The starting design is a nanobody modelled against ClpS, the ATP-dependent Clp protease adapter protein from Mycobacteriales.

Target sequence: MGLCNTNLTLSAAQATPEAVEYTEILEAEDRPWVTVVWDDPVNLMHYVTYIFQKLFGYSKAKATELMLQVHNEGKAVVSSGSRDKMEHDVRRLHAAGLWATMQRDD

Starting nanobody: QVQLQESGGGLVQAGGSLRLSCTTSGRTFSLDVVSWFRQAPGEEREFVGAIRLIGGRTYYADSVKGRFTISRDNAKNTFYLQMNSLKTEDTAVYYCAAAKEFLSIDDEYFDYWGQGTQVTVSS

Computed backbone of the complex, before any changes:
């Protein structure tokens, strides 16, 4: 049942919750999470580009754009989504040797 | 169990320097990060900086970058926050905190906390 619009404002529910869906409505949904990669002098630019393509499926052009933002501006947002998804992305980036954290996107 | 204890807070003139200490004890080998936070009256607790225990790399909030330095005493379970060029805006209670996994600079991701030490910067 993909969650079609059941009239659940009355119950504030969970997308499959069966999977738990409540309504994240009342909380952090209005401020999603982002994963930030920080500049780190030990990582080569070509390697950072490669990791962005490998982990996030970016085109070479987009991965290069994000890598240059990290290099030139000190950091870049590389993904966004739920808390759990961003925790996963941070862990993958750490495993690849990159410096990353997550934070709420206001 | 991990216990953290801050010390070194006090009153200092703007432009001055102060060094805070955080002594850790207990099962510290499981920690990934030690971090400093601060909270001014009426404000939320904010990230100041962190040091990863493996590799020793440091991170800083933009508001303190270039003025504050985090270091570790290799012979002791002690971490330092060296605060230089202090401003009245740096007035706050400073906390050290630690986590088993460094995922976020948000304070909810830190498992262990000290009691805090007051830093007051007068003009």
């Amino acid at each position: 049942m993909g969650l079609c619009n059941t009239n659940l404002t009355l119950s504030a529910a969970q997308a499959t919750p069966e999977a738990v869906e409540y309504t994240e409505i009342l909380e952090a949904e209005d401020r999603p999470w982002v994963t930030v990669v920080w500049d780190d002098p030990v990582n080569l630019m070509h390697y950072v580009t490669y990791i962005f393509q490998k982990l996030f499926g970016y085109s070479k052009a987009k991965a290069t754009e994000l890598m240059l933002q990290v290099h030139n501006e000190g950091k870049a947002v590389v993904s966004s989504g739920s808390r759990d998804k961003m925790e996963h992305d941070v862990r993958r980036l750490h495993a690849a040797g990159l410096w990353a954290t997550m934070q709420r996107d206001d | 169990q991990v216990q953290l204890q801050e010390s070194g807070g006090g009153l200092v003139q703007a432009g001055g320097s102060l060094r805070l200490s955080c002594t850790t004890s207990g099962r510290t080998f499981s920690l990934d990060v030690v971090s400093w936070f601060r909270q001014a009256p009426g404000e939320e607790r904010e990230f100041v900086g962190a040091i990863r225990l493996i590799g020793g790399r440091t991170y800083y909030a933009d508001s303190v970058k270039g003025r504050f330095t985090i270091s570790r005493d290799n012979a002791k379970n002690t971490f330092y926050l060296q605060m230089n060029s202090l401003k009245t805006e740096d007035t706050a209670v400073y906390y050290c905190a630690a986590a088993k996994e460094f995922l976020s600079i948000d304070d909810e991701y830190f498992d262990y906390w000290g009691q805090g030490t007051q830093v007051t910067v007068s003009s």

Numbering runs sequentially along each chain, not by an antibody scheme. The nanobody's CDR3 loop pairs backbone to backbone with target strand residue M102 and reaches the helix bearing R83, E87 and R91, while CDR2 covers target W38, D40 and W99. All structures and binding effects here are computed, not measured. Each trial makes substitutions in the template, the best nanobody so far.

Binder Y59, in CDR2, rests against target W38 and W99. What does Y59L do?

It is predicted to boost binding and enters the template. L59 touches the same two tryptophans, so the contacts do not explain the gain, though a smaller nonpolar side chain may fit them more easily.

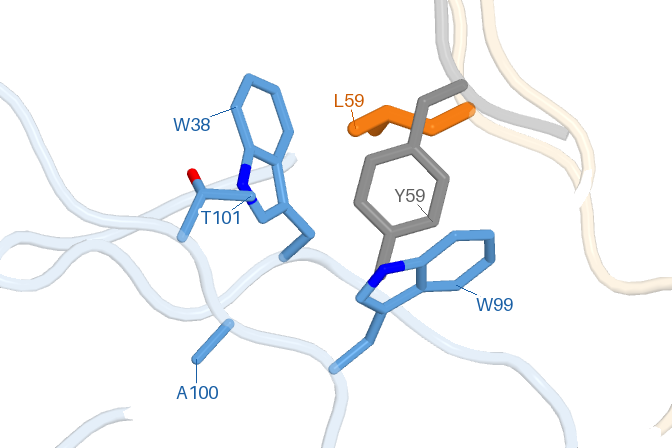
Y59L beside target W38 and W99, with the old side chain gray, the new one orange and target residues blue. These views use one predicted model apiece and draw its polar contacts as dashes; the text goes by what most predictions agree on, which may be fewer bonds.

In CDR3, D106 has no steady partner, while Y109 touches target W33 and M102 and hydrogen-bonds to R83. How does D106M+Y109F fare?

The pair brings a predicted gain and is carried forward. M106 reaches target W33, Q103 and R104, and F109 lies against W33, R83 and M102. Added nonpolar cover around W33 probably helps, but neither substitution can be credited alone.

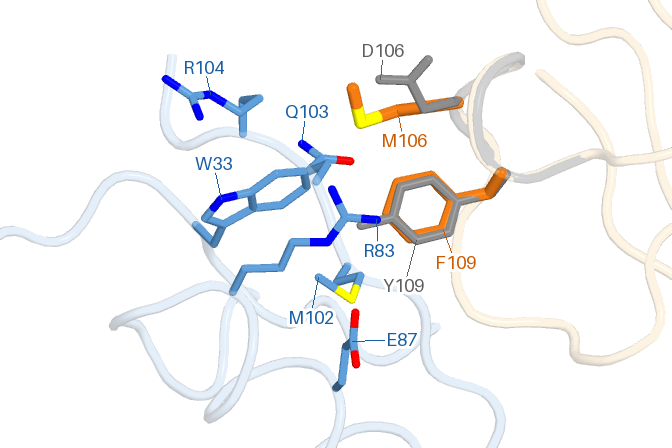
D106M+Y109F among target W33, R83, M102, Q103 and R104.

Binder L103 touches target E87 and V90, and both it and S104 hydrogen-bond to the backbone of target M102. What follows from L103K+S104T?

The predicted loss is large, and the template stands. The variant cannot be placed reliably on ClpS. Lysine may bring charge into a nonpolar spot, or threonine's extra methyl may crowd the strand.

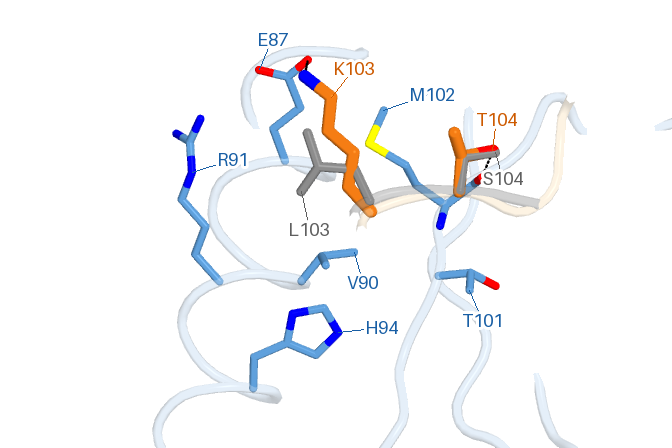
L103K+S104T with target E87, V90 and M102.

Binder R52 contacts target W99, and binder F109 meets target W33, R83 and M102. What is the effect of R52N+F109Y?

The variant is predicted to bind more weakly and is dropped. N52 still touches W99, and Y109 adds hydrogen bonds to target R83 and E87, while binder R57 loses one to target G97. The new bonds may not repay the cost of taking a hydroxyl out of water, although R52N could also be responsible.

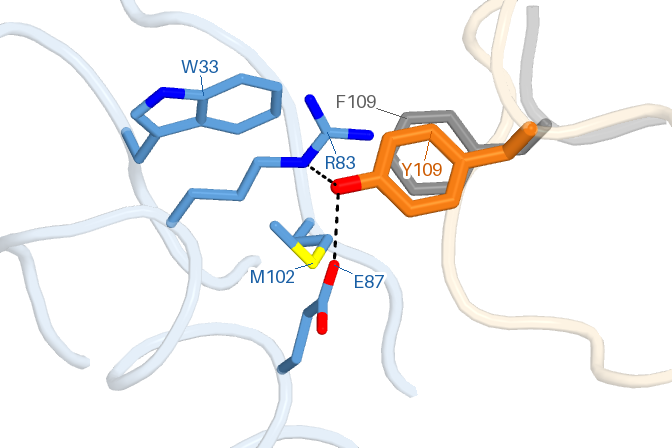
F109Y with target W33, R83, E87 and M102.

Like R52, binder R57 touches target W99; it also forms a salt bridge with D40 and a hydrogen bond to the G97 backbone. What happens with R52N+R57P?

Predicted binding is about the same, so the template stays. Both new residues touch W99, and P57 still meets D40 without arginine's polar bonds. New contacts from binder I54 to target W99 and binder D62 to target K75 may compensate. Tolerance of R52N here hints that F109Y caused the previous loss.

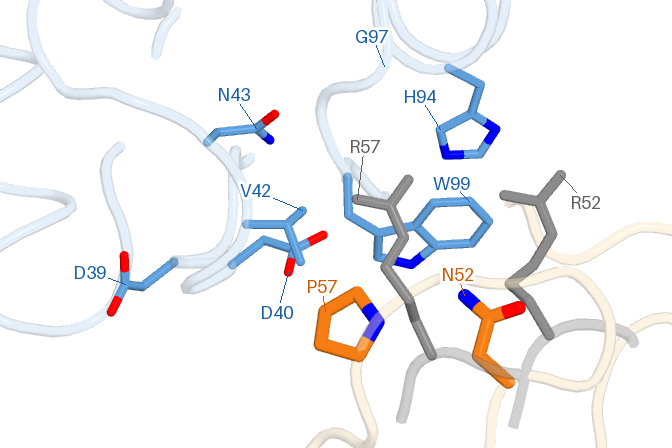
R52N+R57P near target D40, G97 and W99.

Binder L59 leans on target W38 and W99, whereas binder A99 has no lasting contact. Where does L59Y+A99R lead?

It is predicted to diminish binding sharply and is discarded. Y59 misses W38, R99 finds no partner, and binder R57 loses contacts with target D40 and G97. The return of tyrosine probably contributes, and arginine may disturb the CDR3 loop.

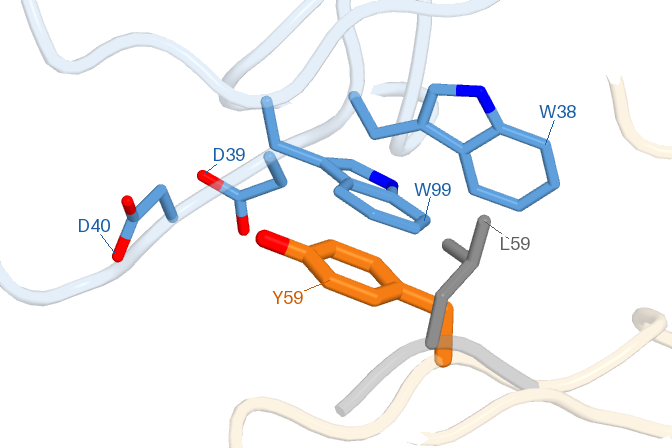
L59Y near target W38, D40 and W99.

Binder M106 spans target W33, Q103 and R104. What if it changes along with L59, the partner of target W38 and W99, in L59Y+M106S?

A predicted loss leaves the template in place. Y59 again keeps only W99, and S106 holds no steady contact, probably being too short. Either change could account for the result.

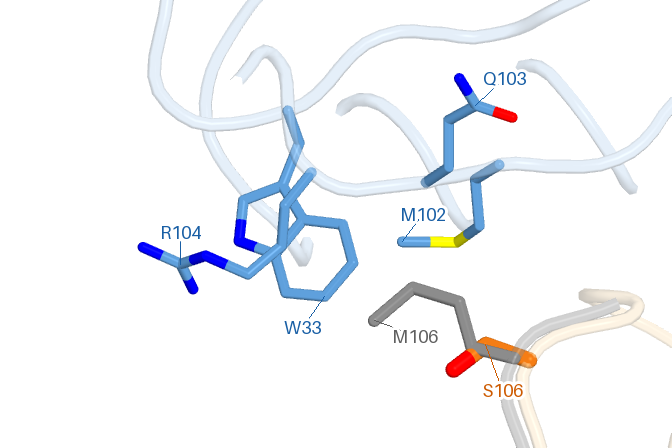
M106S with target W33, Q103 and R104.

Binder R57 pairs with target D40, and binder F109 covers target W33, R83 and M102. How does R57M+F109E compare?

It is predicted to bind more weakly and is set aside. M57 touches target D40, P41 and W99 without a salt bridge, while E109 forms one with R83 but gives up W33 and M102. Since position 57 tolerated proline, the missing ring is the likelier cause.

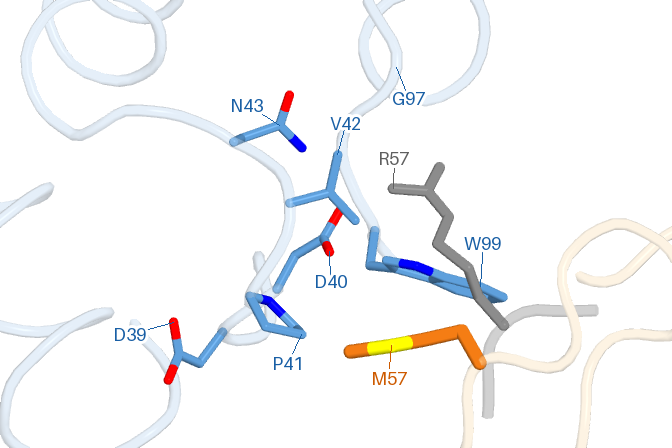
R57M near target D40, P41 and W99.

Binder I105 sits against target W38. What does I105Y do alone?

It is predicted to diminish binding and is not kept. Y105 leaves W38 to touch and hydrogen-bond with target Q103, and binder R57 loses its bond to target G97. The polar contact seems a poor exchange for packing against tryptophan.

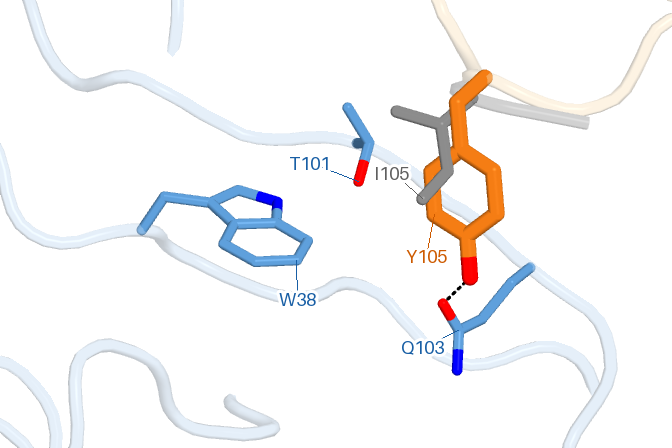
I105Y with target W38, T101 and Q103.

Binder R57 engages target D40, G97 and W99, while its neighbour T58 only grazes W99. What comes of R57K+T58G?

Predicted binding hardly moves, and the template is retained. K57 keeps only W99, and G58 has no steady contact. This again suggests that the D40 salt bridge is dispensable.

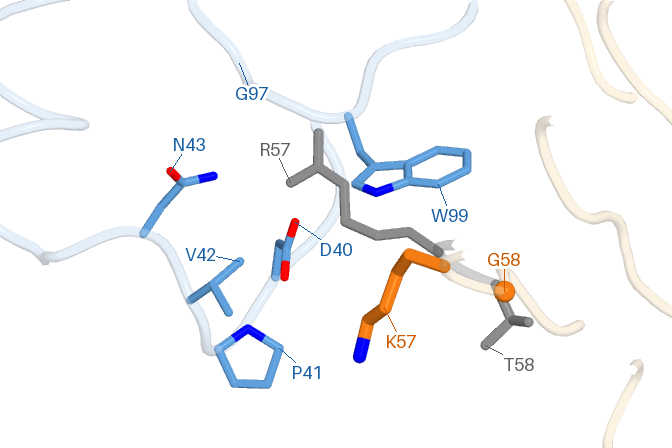
R57K+T58G near target D40, G97 and W99.

Binder S104 nestles against target M102 and hydrogen-bonds to its backbone. How does S104F turn out?

A large predicted loss rules it out. F104 touches target W33 and M102 but lacks the hydrogen bond, while binder M106 loses target Q103 and binder F109 loses M102. The bulky ring apparently displaces its neighbours as well as removing a polar anchor.

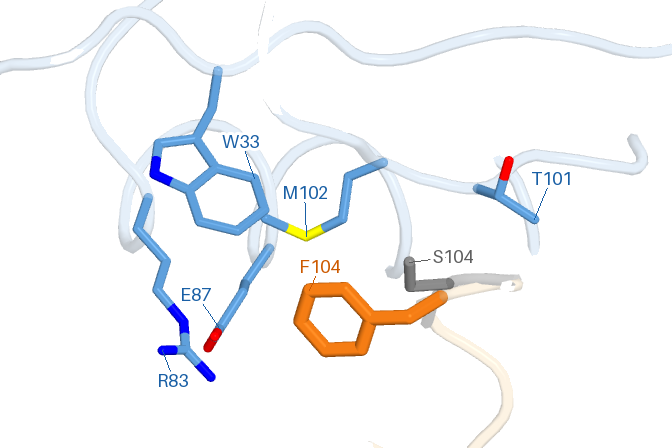
S104F beside target W33 and M102.

Binder D32, in CDR1, has no steady contact, and L59 touches target W38 and W99. What does D32K+L59Y bring?

The variant is predicted to bind more weakly and goes no further. K32 gains no partner, Y59 misses W38, and contacts elsewhere lapse, including binder F102 with target T101. This fits a preference for leucine at 59, though the charge reversal may matter too.

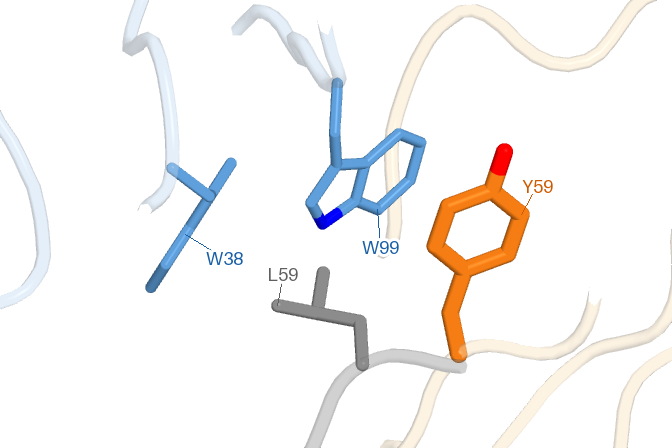
L59Y with target W38 and W99.

Binder F102 touches target T101, and binder I105 touches target W38. What results from F102L+I105Y?

The variant is predicted to bind more tightly and becomes the template. L102 keeps T101, while Y105 now lies against W38 and T101 and hydrogen-bonds to target W99. Since I105Y alone was unfavorable, the smaller residue at 102 probably makes room for tyrosine to settle differently.

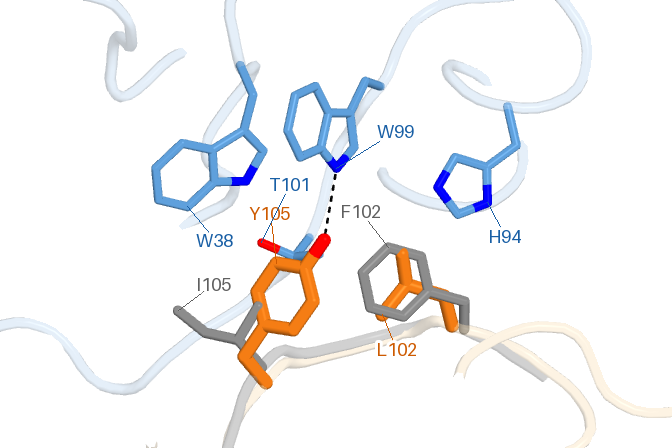
F102L+I105Y among target W38, W99 and T101.

Binder F109 still contacts target W33, R83 and M102. What does F109G do?

It is predicted to diminish binding greatly, so F109 stays. No dependable binding arrangement emerges. Glycine removes the side chain, which probably uncovers this patch and loosens the loop.

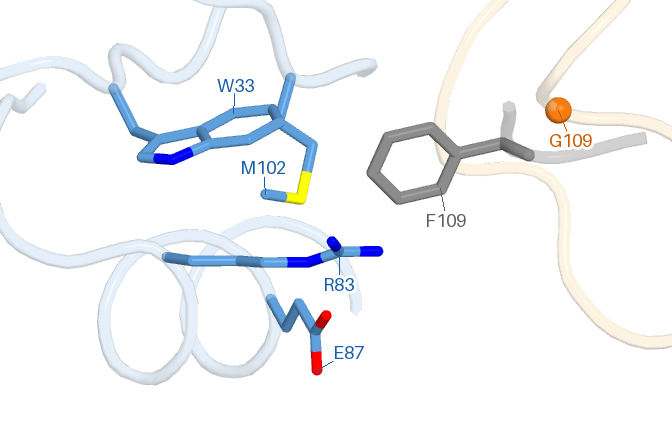
F109G with target W33, R83 and M102.

Binder M106 and F109 share target W33 and between them touch R83, M102, Q103 and R104. How does M106A+F109M fare?

The predicted loss is large, and neither substitution is kept. A106 has no steady contact, M109 merely brushes R83, and binder E108 loses its salt bridge to that arginine. Withdrawing both side chains from W33 is a plausible cause.

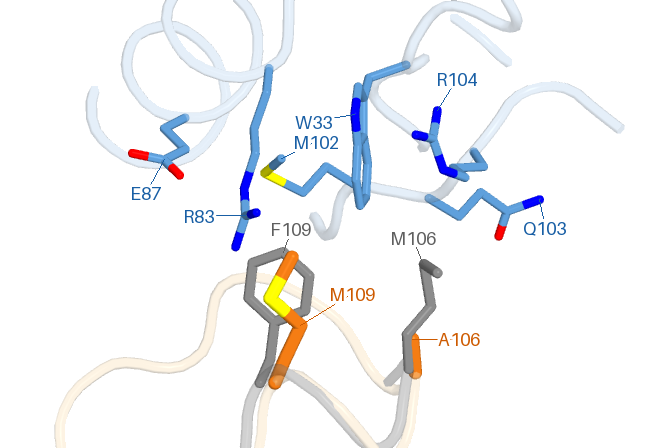
M106A+F109M among target W33, R83, M102, Q103 and R104.

Binder L102 and Y105 both touch target T101, and Y105 also engages W38 and W99. What follows from L102K+Y105N?

The variant is predicted to bind far more weakly, leaving the template unchanged. Its placement is too uncertain to assign contacts, but two strongly polar side chains probably suit this tryptophan-rich surface poorly.

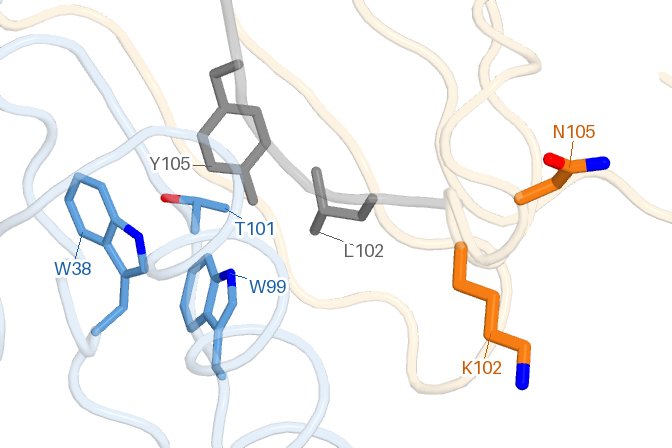
L102K+Y105N laid onto the earlier design's pose, with target W38, W99 and T101.

The best design overall carries Y59L+F102L+I105Y+D106M+Y109F. Its interface is modelled with confidence, and it is predicted to bind far more tightly than the starting nanobody.

Final nanobody: QVQLQESGGGLVQAGGSLRLSCTTSGRTFSLDVVSWFRQAPGEEREFVGAIRLIGGRTLYADSVKGRFTISRDNAKNTFYLQMNSLKTEDTAVYYCAAAKELLSYMDEFFDYWGQGTQVTVSS

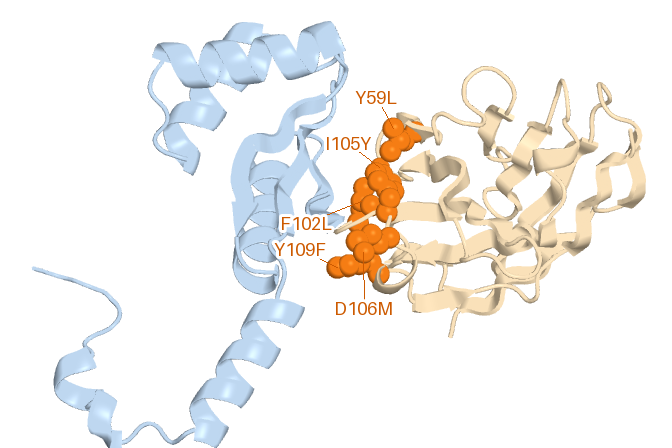
The whole final complex, with ClpS pale blue, the nanobody pale orange and side chains that differ from the start as orange spheres.

Against ClpS, the predictions favor a CDR3 anchored to the backbone of target M102, with nonpolar leucine at binder position 103 and small, hydrogen-bonding serine at 104. Around that anchor they favor covering the target's tryptophans: binder M106 and F109 on W33, and compact L59 on W38 and W99. Tyrosine suits binder position 105 when 102 is leucine rather than phenylalanine, while 52, 57 and 58 appear more forgiving.

The changes to avoid are bulk at binder position 104, loss of the ring at 109 and tyrosine at 59. Paired substitutions also cast doubt on short side chains at 106 and lysine at 102 or 103. In these models, a new hydrogen bond or salt bridge generally does not make up for lost nonpolar packing.